Student: How does a nanobody grip a site where hydrophobic side chains lie among charged ones? The target is a bacterial carrier domain-containing protein.

The target sequence is: MKEKIVAIIREMAAEYGWSVVSDFSDDTVLLESGLDSLGFAILVARLEEELQYDPFSMMDEPVYPRTLGEFVAVYERYAS

The starting nanobody is: QVQLVESGGGSVQPGESLRLSCQASGRAGRIISMAWYRQAPGKQRELVARIEIFGGISYGDSAWGRFTISRDNTRNTVYLQMTSLNVEDTAVYYCNGEFLIDPRRALSAEYWGRGTQVTVSS

Predicted starting complex, target first:
């Protein structure tokens, strides 16, 4: 899951000309990674197209991931 | 198009509370951010509070921890809980929202509500 998400981030960065951090780890703070709120909205939309689910629309209580590891965990929780 | 509709404004006495609501209607895309601004007569419009896509919150100086922004994703609604109101809080309060319009083109749009009047007077 993490490798797929990071690959999509890098594809988006190349496609839109965005500068992102060179290394992605579980401790990477999302809003310090080079993507802003618009970029993360696009990422979630792209992940829905790729994965065919959107965990943020499926969750009962809102979860606010701060780090890449937390973001990946959200997607892994709803993977089937 | 997205329409932002504010409600919950009115006249109150100093020390009282109000809860403002802003509902996004129409074919809104994914929320990037939603915010409350206010403008008192003869003053510049100022940020009161903002909430981002992953729940990050920032408050303007005027909020002083008396105001709380929150969001209800199931109703596409953002709230501003205002407590310990004083006469300096008298203003028109505006809802602001940025929404993702086309993820393939990286296009977003910003919308403003018409505002709701809050009046604090003895």
């Amino acid at each position: 899951m993490k490798e797929k998400i990071v690959a999509i981030i890098r594809e988006m960065a190349a496609e839109y000309g965005w500068s992102v951090v060179s290394d992605f780890s579980d401790d990477t703070v999302l809003l310090e990674s080079g993507l802003d709120s618009l970029g993360f909205a696009i990422l979630v939309a792209r992940l829905e197209e790729e994965l065919q689910y959107d965990p943020f629309s499926m969750m009962d209580e809102p979860v606010y991931p701060r780090t890449l590891g937390e973001f990946v965990a959200v997607y892994e929780r709803y993977a089937s | 198009q997205v329409q932002l509709v504010e409600s919950g404004g009115g006249s109150v006495q100093p020390g009282e509370s109000l809860r403002l609501s802003c509902q996004a209607s129409g074919r809104a895309g994914r929320i990037i951010s939603m915010a409350w601004y206010r403008q008192a007569p003869g003053k510049q419009r100022e940020l009161v509070a903002r909430i981002e896509i992953f729940g990050g919150i920032s408050y303007g100086d005027s909020a002083w921890g008396r105001f709380t922004i929150s969001r209800d994703n199931t109703r596409n609604t953002v709230y501003l809980q205002m407590t310990s109101l004083n006469v300096e809080d008298t203003a028109v309060y505006y809802c602001n929202g940025e929404f993702l319009i086309d993820p393939r083109r990286a296009l977003s749009a910003e919308y403003w509500g018409r505002g709701t009047q809050v009046t604090v007077s003895s």

Tutor: It has to cover nonpolar surface while giving any buried polar group a partner. The structures and outcomes here are computed from modelled interfaces, not measured. Numbering runs sequentially along each chain, without an antibody scheme. Each mutant is compared with the template, the best design so far.

Student: What do F54L and G56L in CDR2 do, together with P103K in CDR3?

Tutor: They are predicted to stabilize the complex, and all enter the template. L54 keeps the target's L30 and F40 but loses its F56 and F71. L56 reaches the target's L31, where glycine had no steady contact. K103 retains the backbone hydrogen bond to target Y16 and adds contact with R46. Added nonpolar burial may help, but this mutant cannot apportion credit.

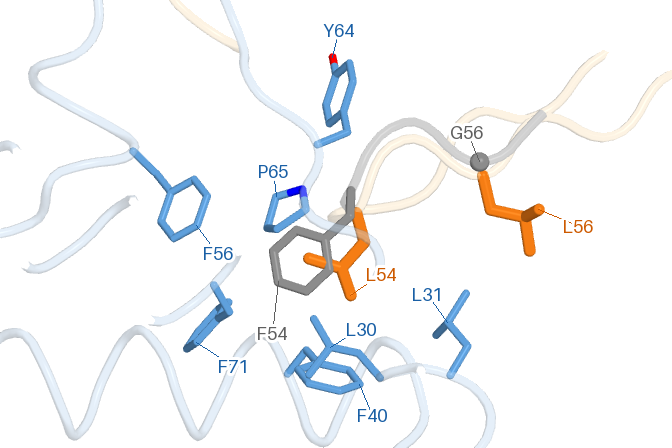
F54L and G56L near target L30, L31 and F40, with old side chains gray, new ones orange and target residues blue. Here and below, any dashes link polar atoms that lie close in one sampled model; some don't hold up in repeat predictions, and the text doesn't count them.

Student: What about R30I in CDR1?

Tutor: Predicted stability is about the same, so R30 stays. Isoleucine gives up salt bridges to the target's E48 and D54, keeps A41 and V44, and adds A45. Nonpolar contact may offset the lost charge pairs.

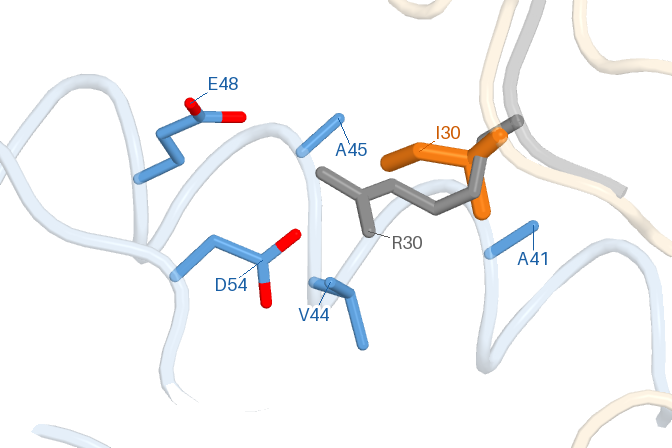
R30I beside target A41, V44, A45, E48 and D54.

Student: And reverting with K103P?

Tutor: That is predicted to leave the complex about as stable, and the template keeps lysine. Proline loses target R46 but preserves the A45 contact and the backbone bond to Y16. The earlier gain therefore probably comes from the CDR2 pair.

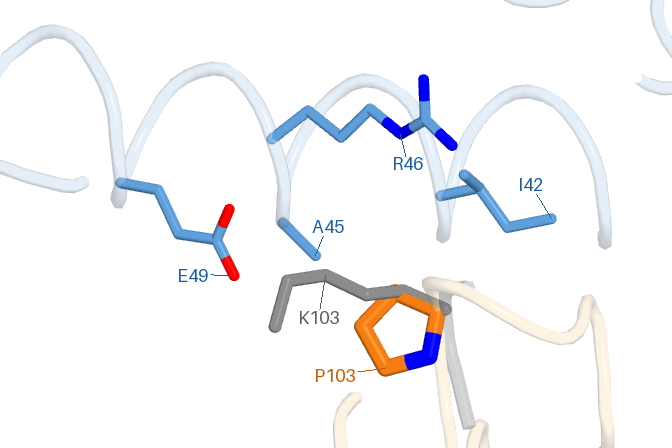
K103P near target I42, A45, R46 and E49.

Student: How do I51V and L56Y fare in CDR2?

Tutor: No real shift in stability is predicted, and neither is kept. I51 only grazes target Y64, and valine has no steady contact. Tyrosine rests against target L31 just as leucine does, so its ring seems to add little.

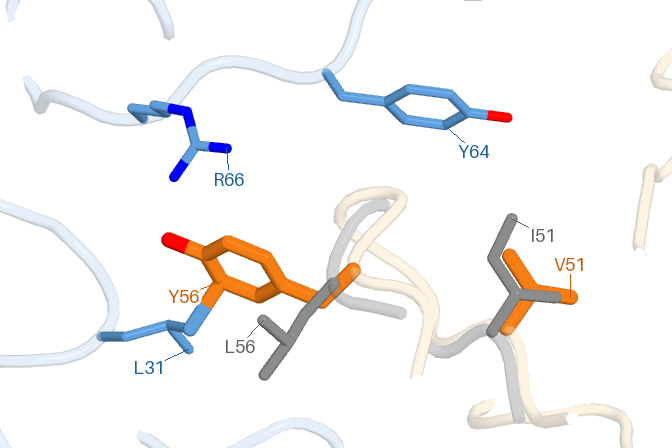
L56Y and I51V near target L31, Y64 and R66.

Student: What if E52Y and I53T in CDR2 accompany L100I in CDR3?

Tutor: This mutant is predicted to destabilize the complex and is dropped. Tyrosine touches target S37 without glutamate's hydrogen bond. I53 lies against target S37, F40 and A41, whereas threonine merely brushes A41. I100 keeps leucine's partners, A41 and I42. The CDR2 losses are plausible causes, though neither is isolated.

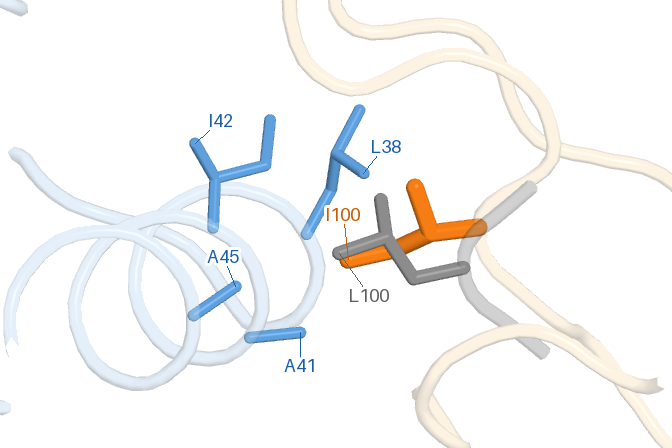
L100I beside target L38, A41, I42 and A45.

Student: Suppose CDR1 takes I31V and I32V?

Tutor: The complex is predicted to be about equally stable, so the template stands. Position 31 goes from no steady contact to skimming target A41. V32 still meets target S37 and L38, suggesting that isoleucine's extra carbon is dispensable.

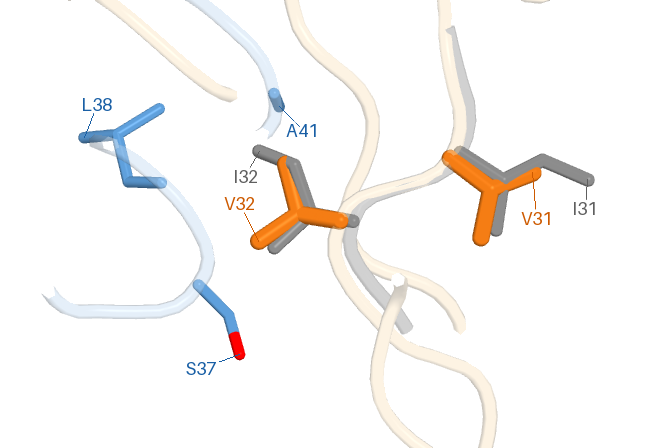
I32V and I31V near target S37, L38 and A41.

Student: What comes of G55N in CDR2 with R104Y in CDR3?

Tutor: The pair is predicted to stabilize the complex and joins the template. Glycine hardly reaches target Y64, while asparagine contacts P62 and hydrogen-bonds to the V63 backbone. R104 forms a salt bridge with target E49 but sits near the positive R46. Tyrosine lies against R46, hydrogen-bonds to E49 and keeps the backbone bond to Y16, plausibly relieving repulsion. The binder's L54 also shifts from target L30 toward F56 and Y64.

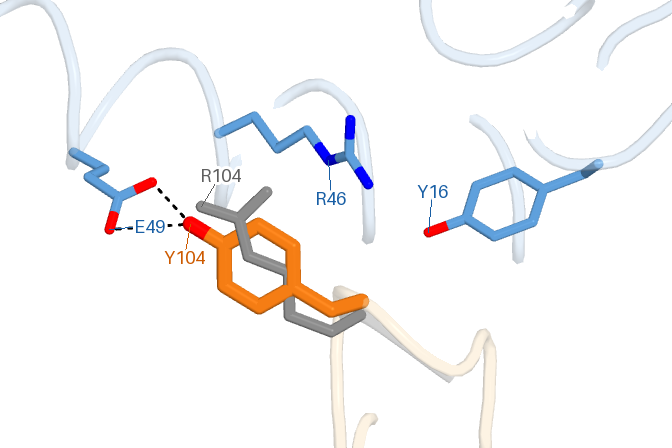
R104Y with target Y16, R46 and E49.

Student: And R105K, next along CDR3?

Tutor: Its predicted effect on stability is negligible, and R105 remains. Both side chains are positive, and both only brush target Y16.

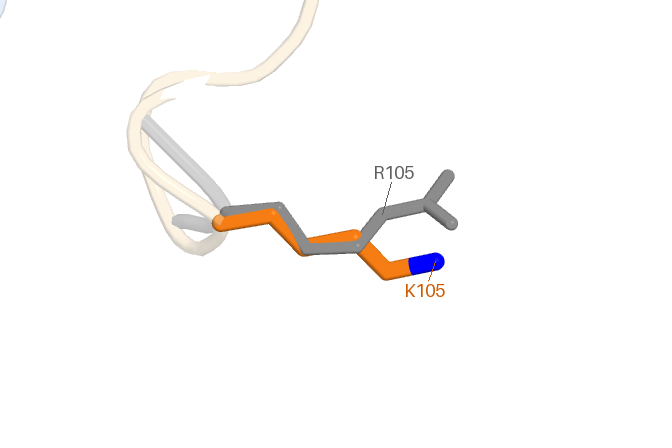
R105K, with no target residue close enough to be drawn.

Student: What happens with R30E and L54N?

Tutor: Strong destabilization is predicted, so both are discarded. E30 puts negative charge beside the target's E48 and D54, where arginine makes salt bridges. L54 nestles among target F40, F56, Y64 and F71, but asparagine keeps only F40 and Y64. Repulsion and a polar amide among aromatic rings could both cost stability.

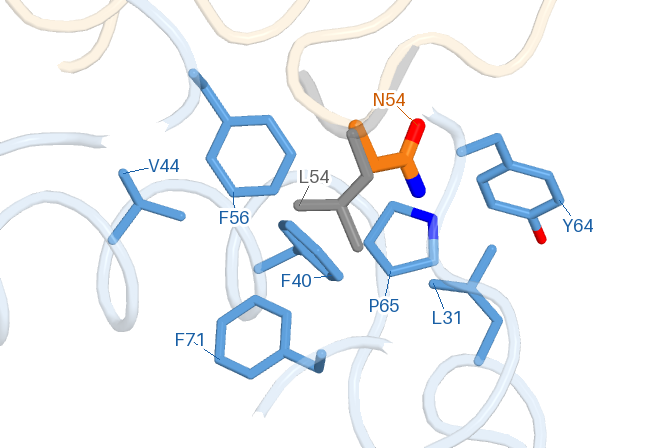
L54N among target F40, F56, Y64 and F71.

Student: And L54A alone?

Tutor: It is predicted to destabilize the complex greatly, and leucine stays. Of the target's aromatic cluster, alanine reaches only F40. The binder's N55 also loses target P62, and its L56 loses Y64. Filling this pocket apparently supports the neighboring loop residues too.

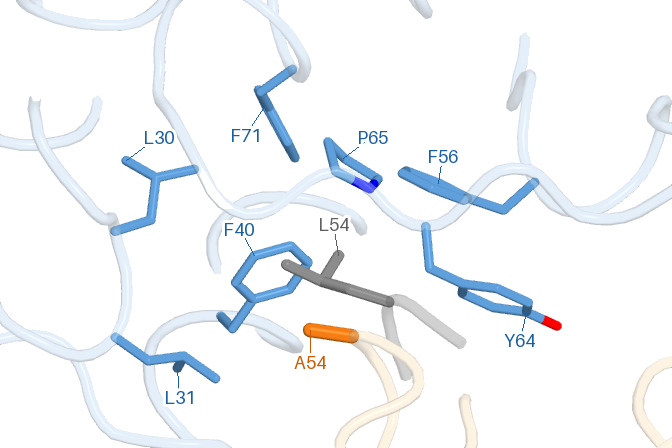
L54A facing target F40, F56, Y64 and F71.

Student: How about L54I with K103D?

Tutor: A large loss of stability is predicted, leaving the template as it is. I54 keeps target F40, F56 and F71 but loses Y64, and the binder's N55 and L56 again shed contacts. D103 gains a salt bridge to target R46 but brings like charge near E49, which lysine contacts. Isoleucine's branching near the backbone, the repulsion, or both may be responsible.

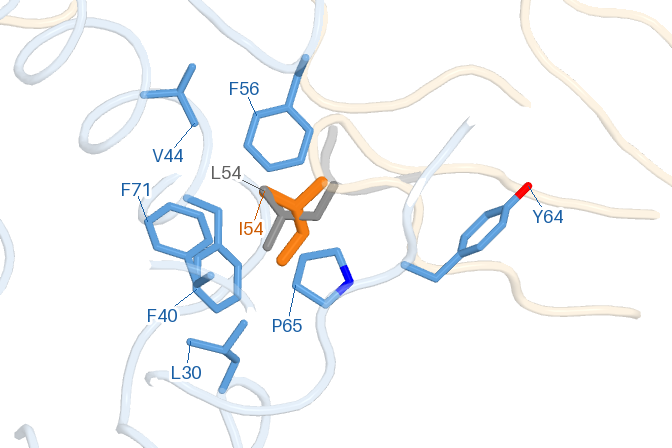
L54I among target F40, F56, Y64 and F71.

Student: What does R30I do alongside N55I?

Tutor: Together they are predicted to destabilize the complex sharply and are not kept. I30 again loses the salt bridges. I55 touches target Y64 but gives up P62 and the hydrogen bond to V63, while the binder's L54 and L56 lose Y64. Since R30I is neutral on an earlier template, N55I is the likelier cause.

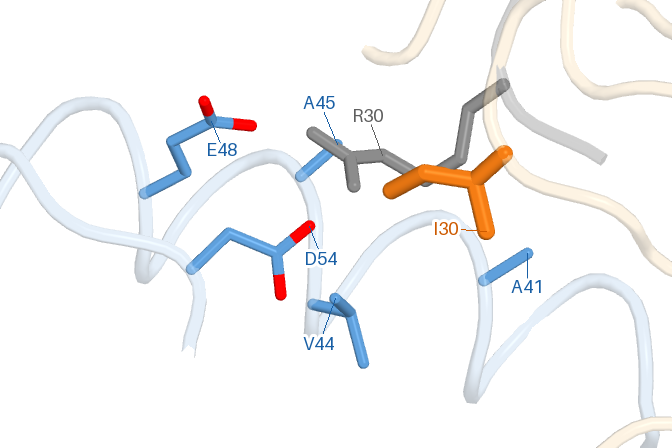
R30I near target A41, V44, A45, E48 and D54.

Student: And R30I with N55G?

Tutor: This pair is predicted to destabilize the complex, though less severely, and is also dropped. I30 behaves as before. Glycine loses target P62 and the V63 bond, and the binder's L54 slips away from target F56, Y64 and F71. Asparagine's amide may hold the loop where leucine can fill the pocket.

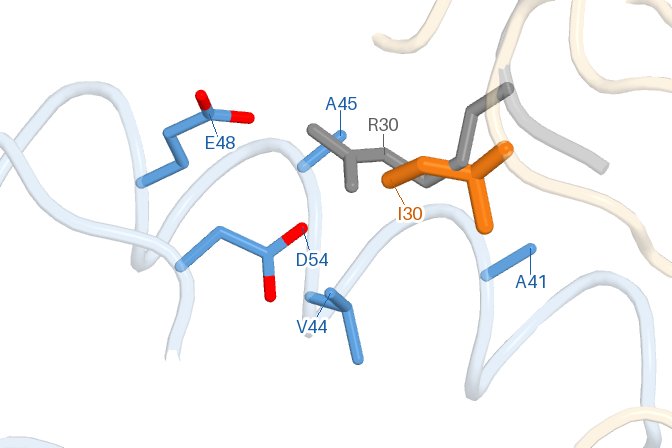
R30I beside target A41, V44, A45, E48 and D54.

Student: What about I53K in CDR2?

Tutor: Lysine is predicted to stabilize the complex and becomes part of the template. Isoleucine contacts target F40 and A41; lysine instead runs along V44, forms a salt bridge with D54 and hydrogen-bonds to S57. The binder's R30 gives up target A41, V44 and D54. Lysine seems to suit this boundary, with carbons for the nonpolar surface and an amine for the polar groups beyond.

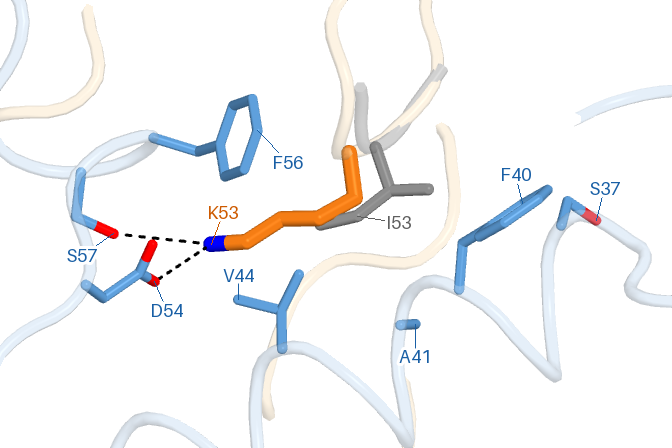
I53K with target F40, A41, V44, D54 and S57.

Student: How do L54I, L56T and, in CDR3, A106G fare?

Tutor: They are predicted to leave the complex far less stable, and none is retained. I54 loses target Y64 and F71, and T56 keeps L31 but loses Y64. G106 trades alanine's contact with target Y16 for a backbone hydrogen bond. The binder's framework N73 also loses its bond to the backbone of target F56. Poorer aromatic contact may explain this, but L54I never appears alone.

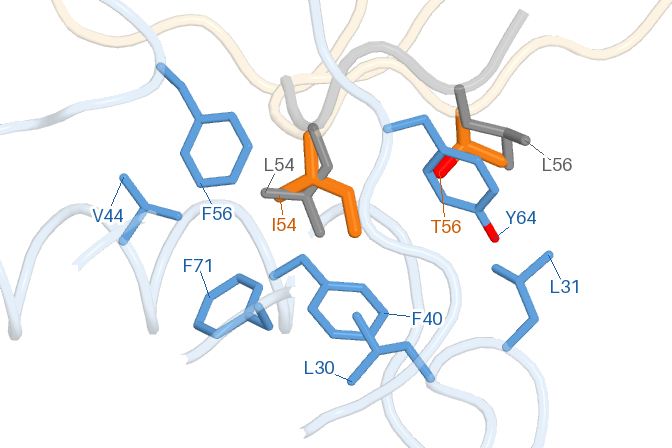
L54I and L56T near target L31, F40, F56, Y64 and F71.

Student: What of I32V, K53L and N55G?

Tutor: The prediction is a heavily destabilized complex, so the template holds. V32 loses target A41. L53 meets target F40 and A41 but forfeits D54 and S57, although the binder's R30 recovers D54. G55 loses the V63 bond, and its neighbors lose target Y64. Removing both of these polar anchors probably accounts for much of the drop.

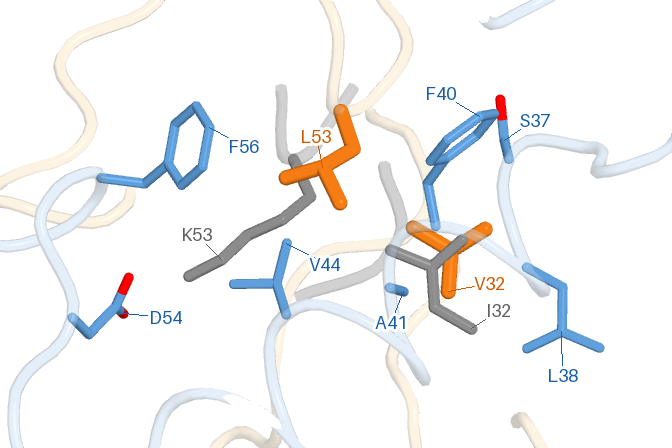
K53L and I32V near target S37, L38, A41, V44 and D54.

Student: And L56I with S108W in CDR3?

Tutor: These are predicted to destabilize the complex greatly and are set aside. In the template, L56 contacts target L31 and Y64, and S108 just grazes L38. The mutant has no reliably modelled binding arrangement, so contacts cannot explain the result.

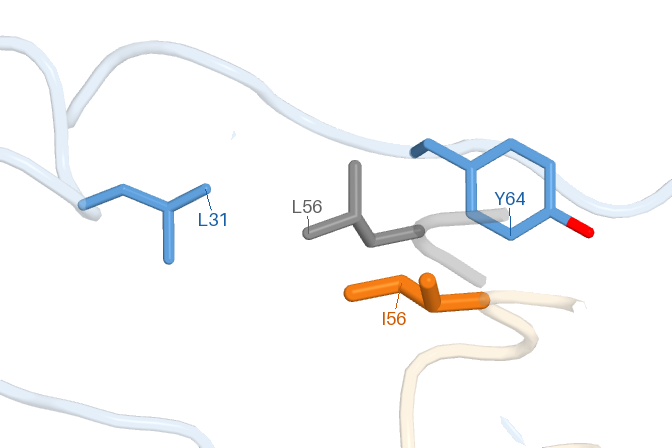
L56I with target L31 and Y64.

Student: What about R30I with I32V?

Tutor: Predicted stability hardly moves, and neither is adopted. I30 keeps target A45 while losing the E48 salt bridge, and V32 keeps S37, L38 and A41. Both positions appear to tolerate these nonpolar replacements.

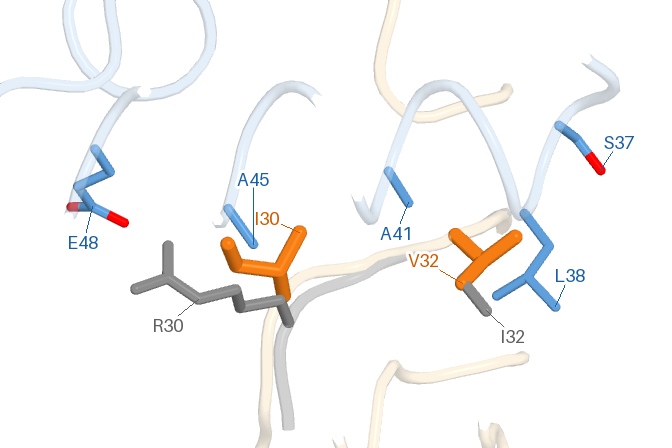
I32V and R30I near target S37, L38, A41, A45 and E48.

Student: Which design is best overall?

Tutor: The one carrying I53K, F54L, G55N, G56L, P103K and R104Y. It is predicted to form a far more stable complex than the start, with a confidently modelled interface.

Its sequence is: QVQLVESGGGSVQPGESLRLSCQASGRAGRIISMAWYRQAPGKQRELVARIEKLNLISYGDSAWGRFTISRDNTRNTVYLQMTSLNVEDTAVYYCNGEFLIDKYRALSAEYWGRGTQVTVSS

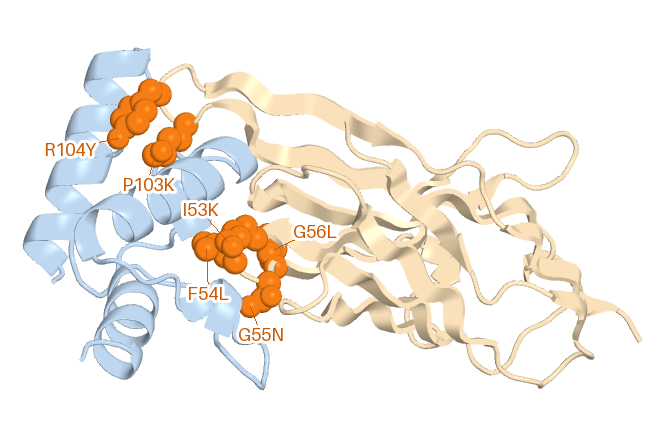
The whole final complex, with the target pale blue, the binder pale orange and side chains that differ from the start as orange spheres.

Student: So what does this target want from a binder?

Tutor: The predictions favor a CDR2 that fills the aromatic pocket and has polar anchors on either side. Leucine at 54 sits among target F40, F56, Y64 and F71. Lysine at 53 reaches target D54 and S57, asparagine at 55 bonds to the V63 backbone, and leucine at 56 covers L31 and Y64.

In CDR3, they favor backbone bonds to target Y16 from positions 103 and 104, with tyrosine at 104 spanning R46 and E49, though its benefit is not isolated. Nonpolar residues at 32 and 100 cover the helix around target L38 and I42. Positions 30, 103 and 105 allow some latitude.

Above all, avoid alanine at 54 and losing the amide at 55. Asparagine or isoleucine at 54, and acidic residues at 30 or 103 near the target's carboxylates, also look unfavorable, though that evidence comes only from combined changes.